# Shaping a minibinder for HigB

This site on HigB, an mRNA interferase from Bacteroidota, poses a mixed chemical problem. Hydrophobic side chains on its strands lie among charged residues and loops with exposed backbone, so a binder has to cover greasy surface while accommodating polar groups. All structures and binding effects here, however plausible, are computed rather than measured.

Target sequence: MRLIAKKTIVNYYKVHSAAKGSLEAFSKEAEVADWEKPSDVIAAYPSADVITGKRFVFNIKGNSFRLVADVEFKKKLVFIVWIGTHAEYNKINVKTVMYVKSN

Starting binder, 69 residues: NPISEDEALELLAPLFNPEEDVDPETERLIRDHPELVSRLLSMLVEFLGDRMSDQARSVIEQYIPGFFQ

In silico complex, binder last:
């Protein structure tokens, strides 16, 4: 997949070093992946949640962090929307959260 | 200066939050590479929807007249 807004990942782990290894692993895995449909995402990440036909929530470093991404399957795009802790995720509306340059 | 599509997409990503100002670097990209930006923004709008601020829309219209029409 082609990742867009990767700065969201880099900026997050610069201030949340505990997430760095897991976020870098997610970034590498998603970049080499060739997802054609939502079930391909869940097969790769069984603990991920499908929010819409395009929006997914990934667990990063077990249950410590959440990553929200939008996936466009035809163009092979992954847009990194939001990253935060489990506690922060409980405070947002995941269906409506918009791209955050820095969290 | 030549710019890759991946670098351009990273600069365009902040336009998809109406609470974010257009960065000077993003404005320079739109000014200097209007054909590339038009193609990439059209793709992102189809994917994400039009979520740009009035300021961002005004900057785009300045350099790519008729983009929103």
């Amino acid at each position: 997949m082609r990742l867009i807004a990767k700065k969201t990942i880099v900026n997050y782990y610069k201030v949340h070093s505990a997430a760095k290894g897991s976020l870098e692993a997610f970034s590498k895995e998603a970049e080499v992946a060739d997802w054609e449909k939502p079930s391909d995402v869940i097969a790769a990440y069984p603990s991920a949640d499908v929010i819409t036909g395009k929006r997914f929530v990934f667990n990063i470093k077990g249950n410590s962090f959440r990553l929200v991404a939008d996936v466009e399957f035809k163009k092979k795009l992954v847009f990194i929307v939001w990253i935060g802790t489990h506690a922060e995720y409980n405070k947002i509306n995941v269906k409506t959260v918009m791209y955050v340059k820095s969290n | 200066n030549p710019i890759s599509e991946d670098e351009a997409l990273e600069l365009l990503a902040p336009l998809f939050n109406p609470e974010e100002d257009v960065d000077p670097e993003t404005e320079r990209l739109i000014r200097d590479h209007p054909e590339l930006v038009s193609r990439l923004l059209s793709m992102l709008v189809e994917f994400l929807g039009d979520r740009m601020s009035d300021q961002a829309r005004s900057v785009i219209e300045q350099y790519i007249p008729g983009f929103f029409q």

Each mutant is built from the best design so far and compared with it. Swaps are always in the binder and carry forward only where stated.

## P14Q

Binder Pro14, in helix 1, rests against target Tyr99 and Lys101. Would the P14Q mutant bind more weakly than the starting design, or more strongly?

Result: Much more weakly, the prediction says. No reliable binding pose emerges, suggesting that flexible glutamine cannot replace the compact ring.

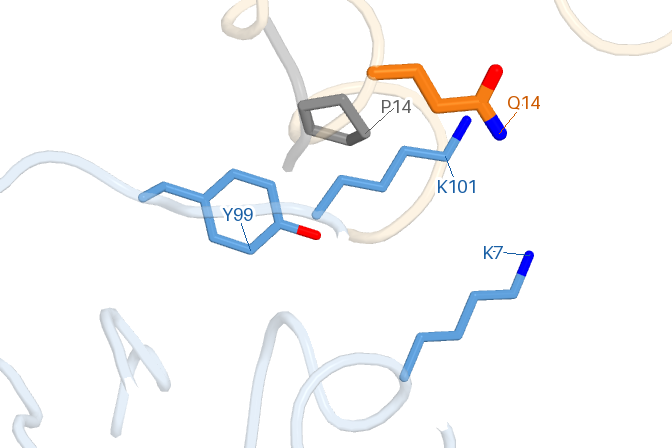
P14Q overlaid on the earlier pose near target Lys7, Tyr99 and Lys101, with the old side chain gray, the new one orange and target residues blue. Here and below, any dashes link polar atoms that lie close in one sampled model; some don't hold up in repeat predictions, and the text doesn't count them.

## A13Y and E20Y

Binder Ala13, in helix 1, touches target Ala5, Phe79 and Tyr99. The binder's loop residue Glu20 contacts target Lys101 and hydrogen-bonds to its backbone. Does the A13Y/E20Y mutant bind less well?

Result: No, it is predicted to bind far better, and both swaps carry forward. Tyr13 keeps alanine's partners and adds target Ile4, while Tyr20 lies against Lys101 without the hydrogen bond. The rings probably bury more hydrophobic surface, though neither earns the credit alone.

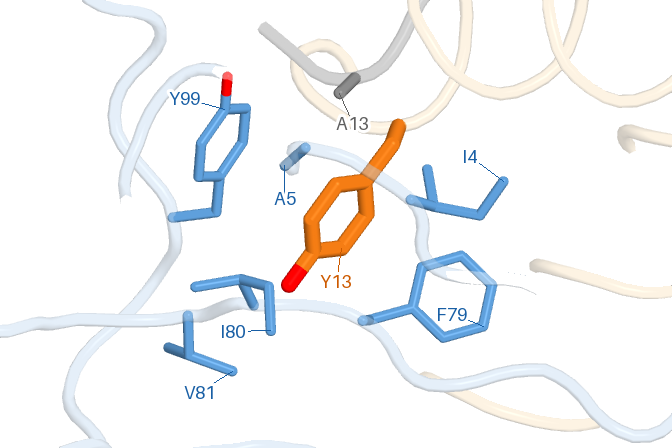
A13Y among target Ile4, Ala5, Phe79 and Tyr99.

## L11K and L44I

Binder Leu11, in helix 1, grazes target Lys101, and binder Leu44, in helix 3, meets target Phe79. If I introduce L11K and L44I, does binding go down?

Result: Yes, predicted binding drops sharply. Neither new residue holds a lasting target contact. Isoleucine's branching may fit poorly, or lysine may unsettle helix 1.

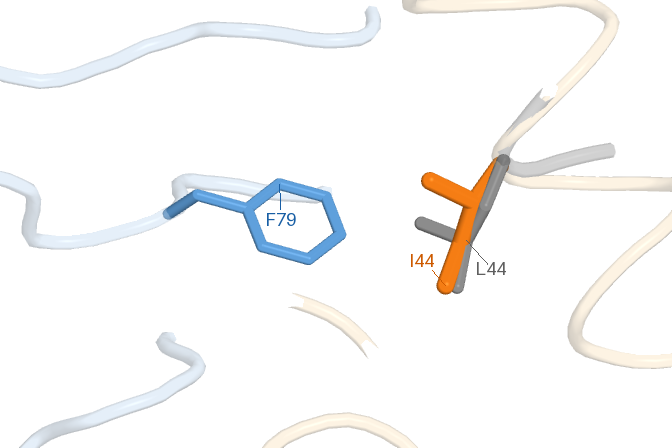
L44I beside target Phe79.

## E10Q and F16A

In helix 1, binder Glu10 touches target Ile4 and hydrogen-bonds to target Ala5's backbone, while binder Phe16 brushes target Met98. Will HigB be bound less tightly after E10Q and F16A?

Result: Yes, far less tightly in the model. Gln10 touches Ala5 without the bond, and Ala16 has no consistent target contact. Losing either the bond or the ring could be responsible.

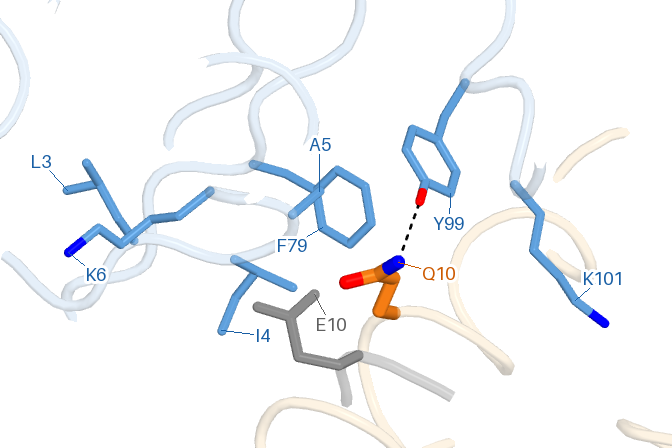
E10Q near target Leu3, Ile4, Ala5 and Lys6.

## E5D

Binder Glu5, in helix 1, forms a salt bridge with target Arg2. If the best design so far acquires E5D, which way does binding move?

Result: Steeply downward, by prediction. Asp5 hardly reaches Arg2, and binder Glu10 loses its backbone bond to target Ala5. Aspartate keeps the charge but seems too short.

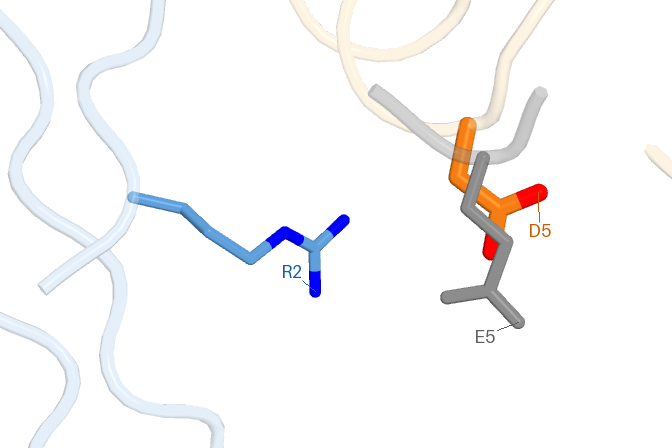
E5D beside target Arg2.

## E5Q

The same bridge from binder Glu5 to target Arg2 is at issue here. If the binder carried E5Q, would binding get stronger?

Result: No, it is expected to weaken greatly. Gln5 has glutamate's length but no charge, and only skims Arg2. Together with E5D, this suggests that both reach and charge matter.

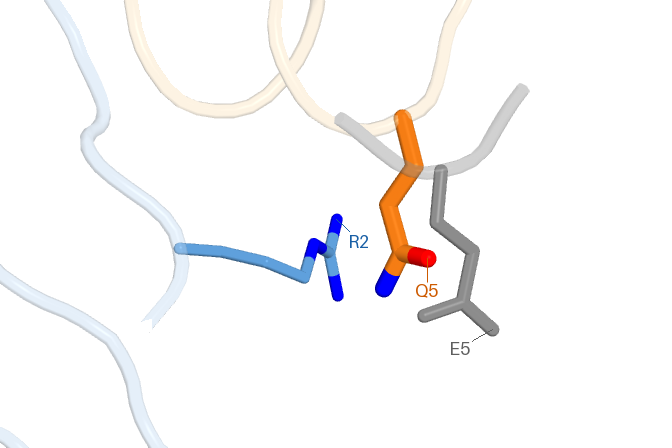
E5Q beside target Arg2.

## N17Q and Y20S

In the binder's loop, Asn17 touches target Met98 and hydrogen-bonds to target Tyr99's backbone, while Tyr20 leans on target Lys101. Would the N17Q/Y20S mutant bind more weakly or more strongly?

Result: Much more weakly, as modelled. Gln17 keeps Met98 but loses the bond, and Ser20 makes no stable contact. The longer amide may be misplaced, or serine too small.

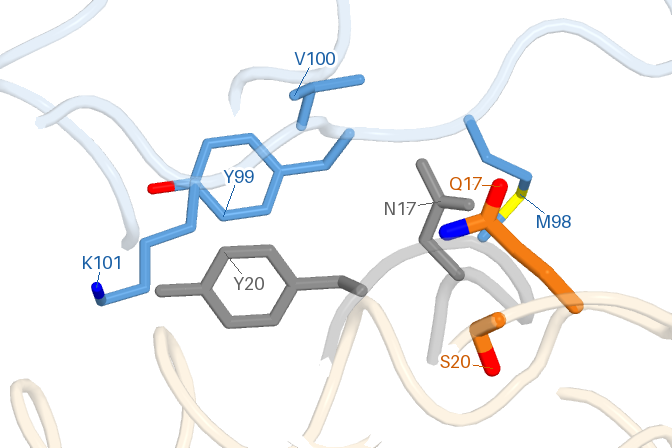
N17Q and Y20S along target Met98, Tyr99, Val100 and Lys101.

## E10N

Binder Glu10 contacts target Ile4 and bonds to target Ala5's backbone. Does the E10N mutant bind less well than the best design so far?

Result: No, it is predicted to bind better, and E10N carries forward. Asn10 keeps the bond and gives up Ile4. A short neutral amide may suit this backbone, but the contacts alone do not explain the gain.

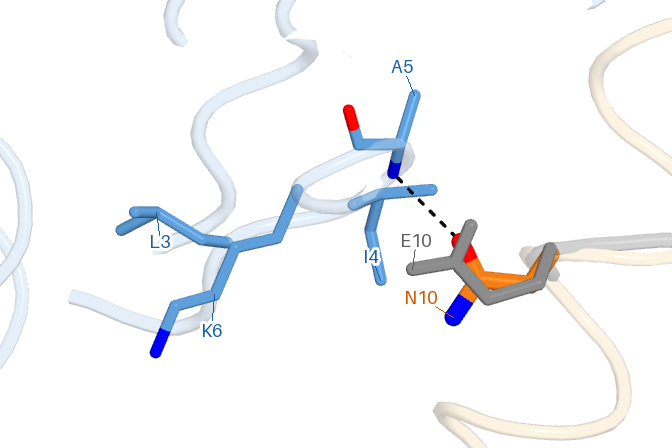
E10N near target Leu3, Ile4, Ala5 and Lys6.

## N10W and F47R

Binder Asn10 bonds to target Ala5. Binder Phe47, in helix 3, nestles among target Lys54, Asp70, Val71, Glu72 and Phe79, with a backbone hydrogen bond to Lys54. If I introduce N10W and F47R, does binding go down?

Result: Yes, computed binding plunges, with no dependable pose. Tryptophan may be too bulky, and arginine may suit the partly nonpolar patch poorly despite the nearby acids.

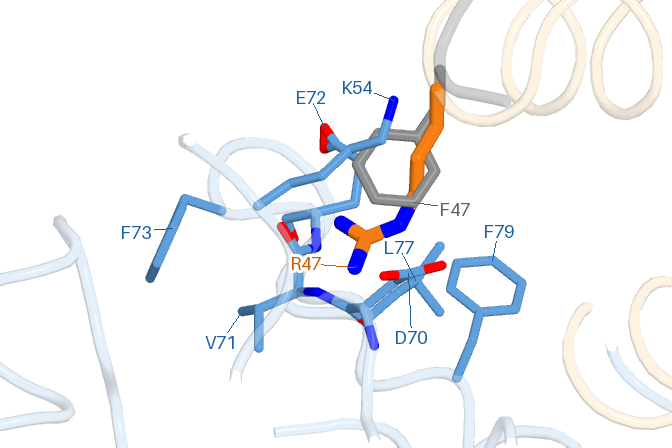
F47R overlaid on the earlier pose among target Lys54, Asp70, Val71, Glu72 and Phe79.

## F16L and L44A

Binder Phe16 only grazes target Met98, while binder Leu44 sits against target Phe79. Will HigB be bound less tightly after F16L and L44A?

Result: Yes, much less tightly, by prediction. Leu16 still grazes Met98, and Ala44 loses Phe79. Either smaller side chain could leave a packing gap.

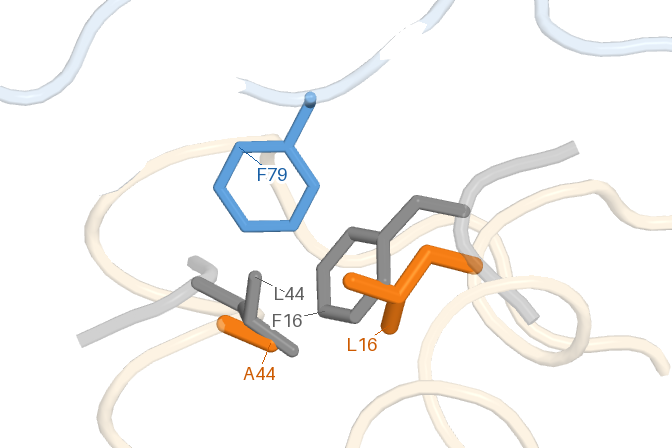
F16L and L44A with target Phe79.

## L9R and Y13Q

In helix 1, binder Leu9 covers target Ile4 and Leu77, and binder Tyr13 covers target Ile4, Ala5, Phe79 and Tyr99. Supposing the design acquires L9R and Y13Q, which way does binding move?

Result: Far downward in the model, which finds no convincing pose. A charge and a polar amide are probably poor partners for this hydrophobic surface, though their effects cannot be separated.

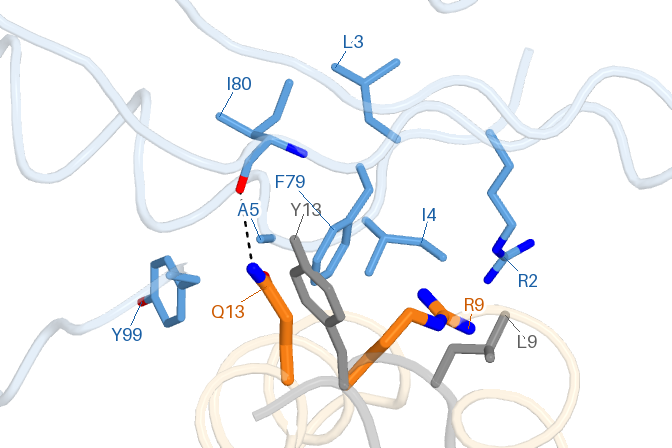
Y13Q and L9R near target Arg2, Ile4, Ala5, Phe79 and Tyr99.

## F47I

Binder Phe47 spans target Lys54, Asp70, Val71, Glu72 and Phe79. If the binder carried F47I, would binding get stronger?

Result: No, it is expected to weaken. Ile47 retains the backbone bond to Lys54 but fits against only Glu72 and Phe79. The shorter, branched side chain apparently covers too little.

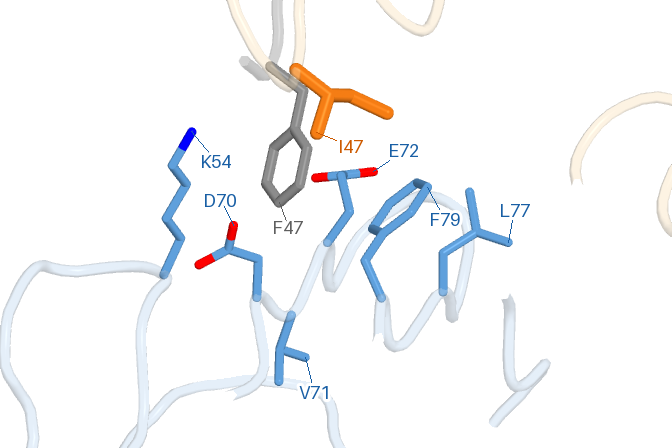
F47I among target Lys54, Asp70, Val71, Glu72 and Phe79.

## Y20E and F47M

Binder Tyr20 now touches target Val100 and Lys101 and bonds to the latter's backbone, while binder Phe47 occupies the patch around target Val71. Would the Y20E/F47M mutant bind more weakly or more strongly?

Result: More weakly, according to the prediction. Glu20 keeps the hydrogen bond but loses the packing, whereas Met47 keeps the packing but loses the backbone bond to target Lys54. Either loss could matter.

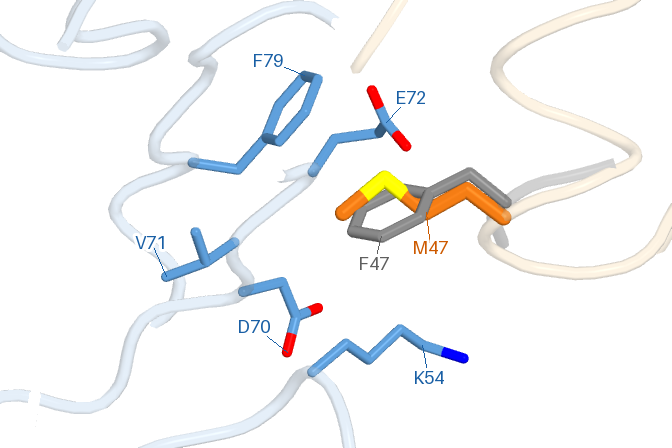
F47M among target Lys54, Asp70, Val71, Glu72 and Phe79.

## P14V and Y20E

Binder Pro14 meets target Tyr99 and Lys101, and binder Tyr20 lies along target Val100 and Lys101. Does the P14V/Y20E mutant bind less well?

Result: Yes, far less well as computed, with no trustworthy pose. The resemblance to P14Q points toward the lost proline, but Y20E may contribute.

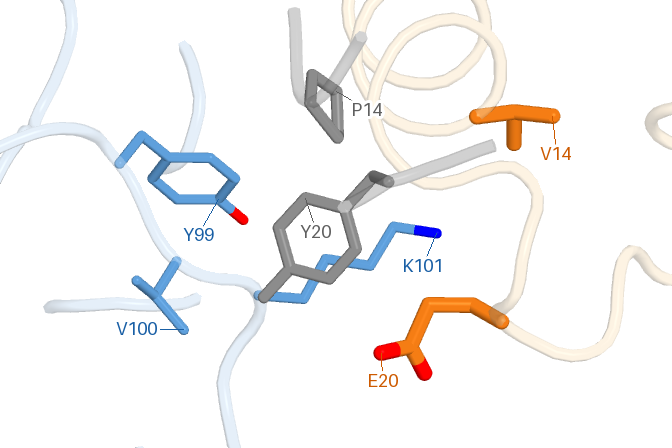
Y20E and P14V overlaid on the earlier pose near target Tyr99, Val100 and Lys101.

## Y13E

Binder Tyr13 lies across target Ile4, Ala5, Phe79 and Tyr99. If I introduce Y13E, does binding go down?

Result: Yes, predicted binding falls steeply, and the binder cannot be placed with confidence. Glutamate probably pays heavily for shedding water against this largely nonpolar surface.

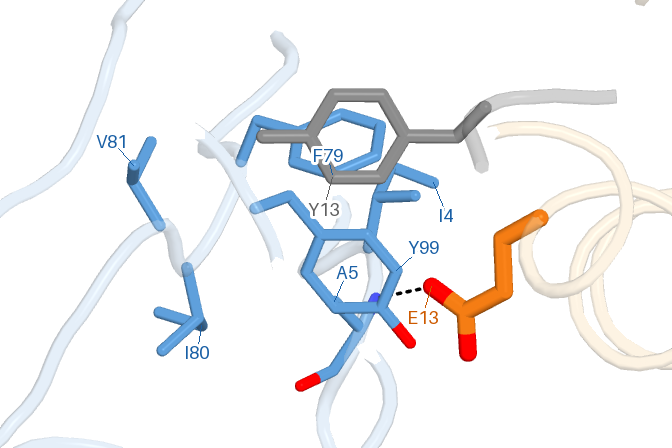
Y13E among target Ile4, Ala5, Phe79 and Tyr99.

## N17K

Binder Asn17 touches target Met98 and bonds to target Tyr99's backbone. Will HigB be bound less tightly after N17K?

Result: Yes, far less tightly in the prediction, and the pose is uncertain. As with glutamine earlier, a longer side chain may be unable to reproduce asparagine's hydrogen bond.

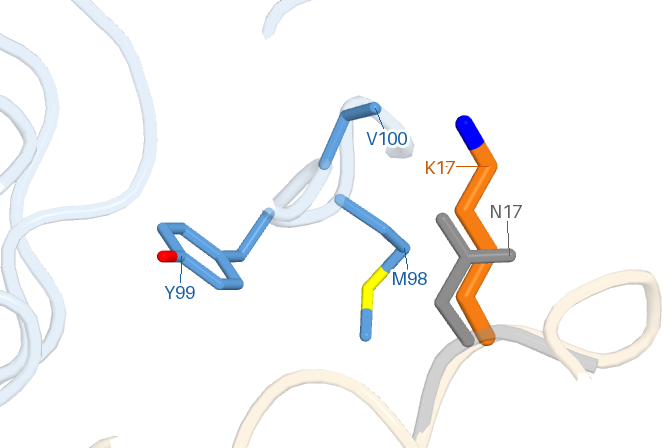
N17K beside target Met98, Tyr99 and Val100.

## F16L

Binder Phe16 has only a glancing contact with target Met98. If the binder carried F16L alone, would binding get stronger?

Result: No, it is predicted to weaken greatly. Leu16 brushes target Phe79 and Met98, but the pose shifts: binder Asp6 and Tyr13 lose target Ile4, and binder Leu9 loses target Leu77. Phe16 may brace the binder's own structure. The earlier drop with F16L/L44A therefore cannot be pinned on L44A.

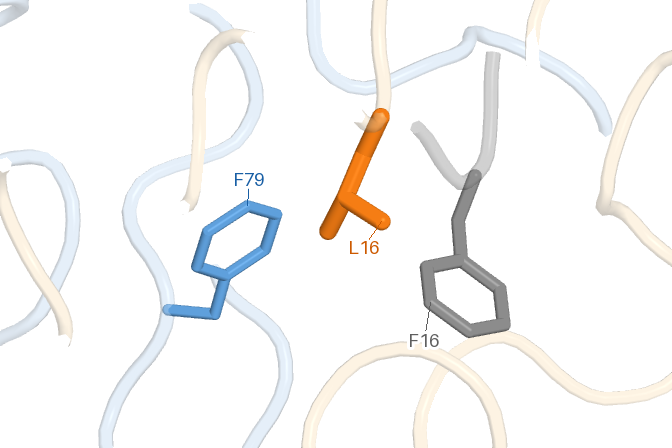
F16L near target Phe79.

## What does HigB want from a binder?

The best design overall carries E10N, A13Y and E20Y, and is predicted to bind far better than the start.

Final sequence: NPISEDEALNLLYPLFNPEYDVDPETERLIRDHPELVSRLLSMLVEFLGDRMSDQARSVIEQYIPGFFQ

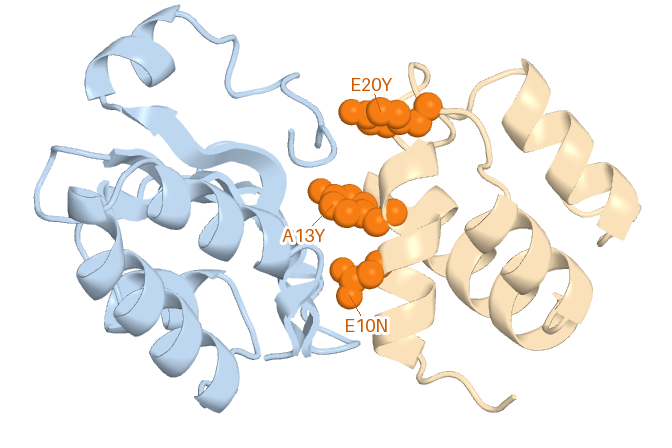
The final complex, with the target pale blue, the binder pale orange and side chains that differ from the start as orange spheres.

The predictions favor broad hydrophobic coverage of target Ile4, Leu77, Phe79 and Tyr99, supplied by binder Leu9, Tyr13, Pro14 and Leu44. They also favor phenylalanine at binder position 47, reaching across to target Lys54 and Val71, and at position 16, despite its scant target contact.

Around this center, they favor polar groups of the right length: binder Glu5 for target Arg2, and binder Asn10 and Asn17 for the backbones of target Ala5 and Tyr99. Tyrosine at binder position 20 appears to suit target Val100 and Lys101, although positions 9, 20 and 44 are only ever changed alongside another swap.

The predictions argue against shortening or neutralizing binder Glu5, replacing Pro14, shrinking Phe16 or Phe47, and placing glutamate at position 13 or lysine at position 17.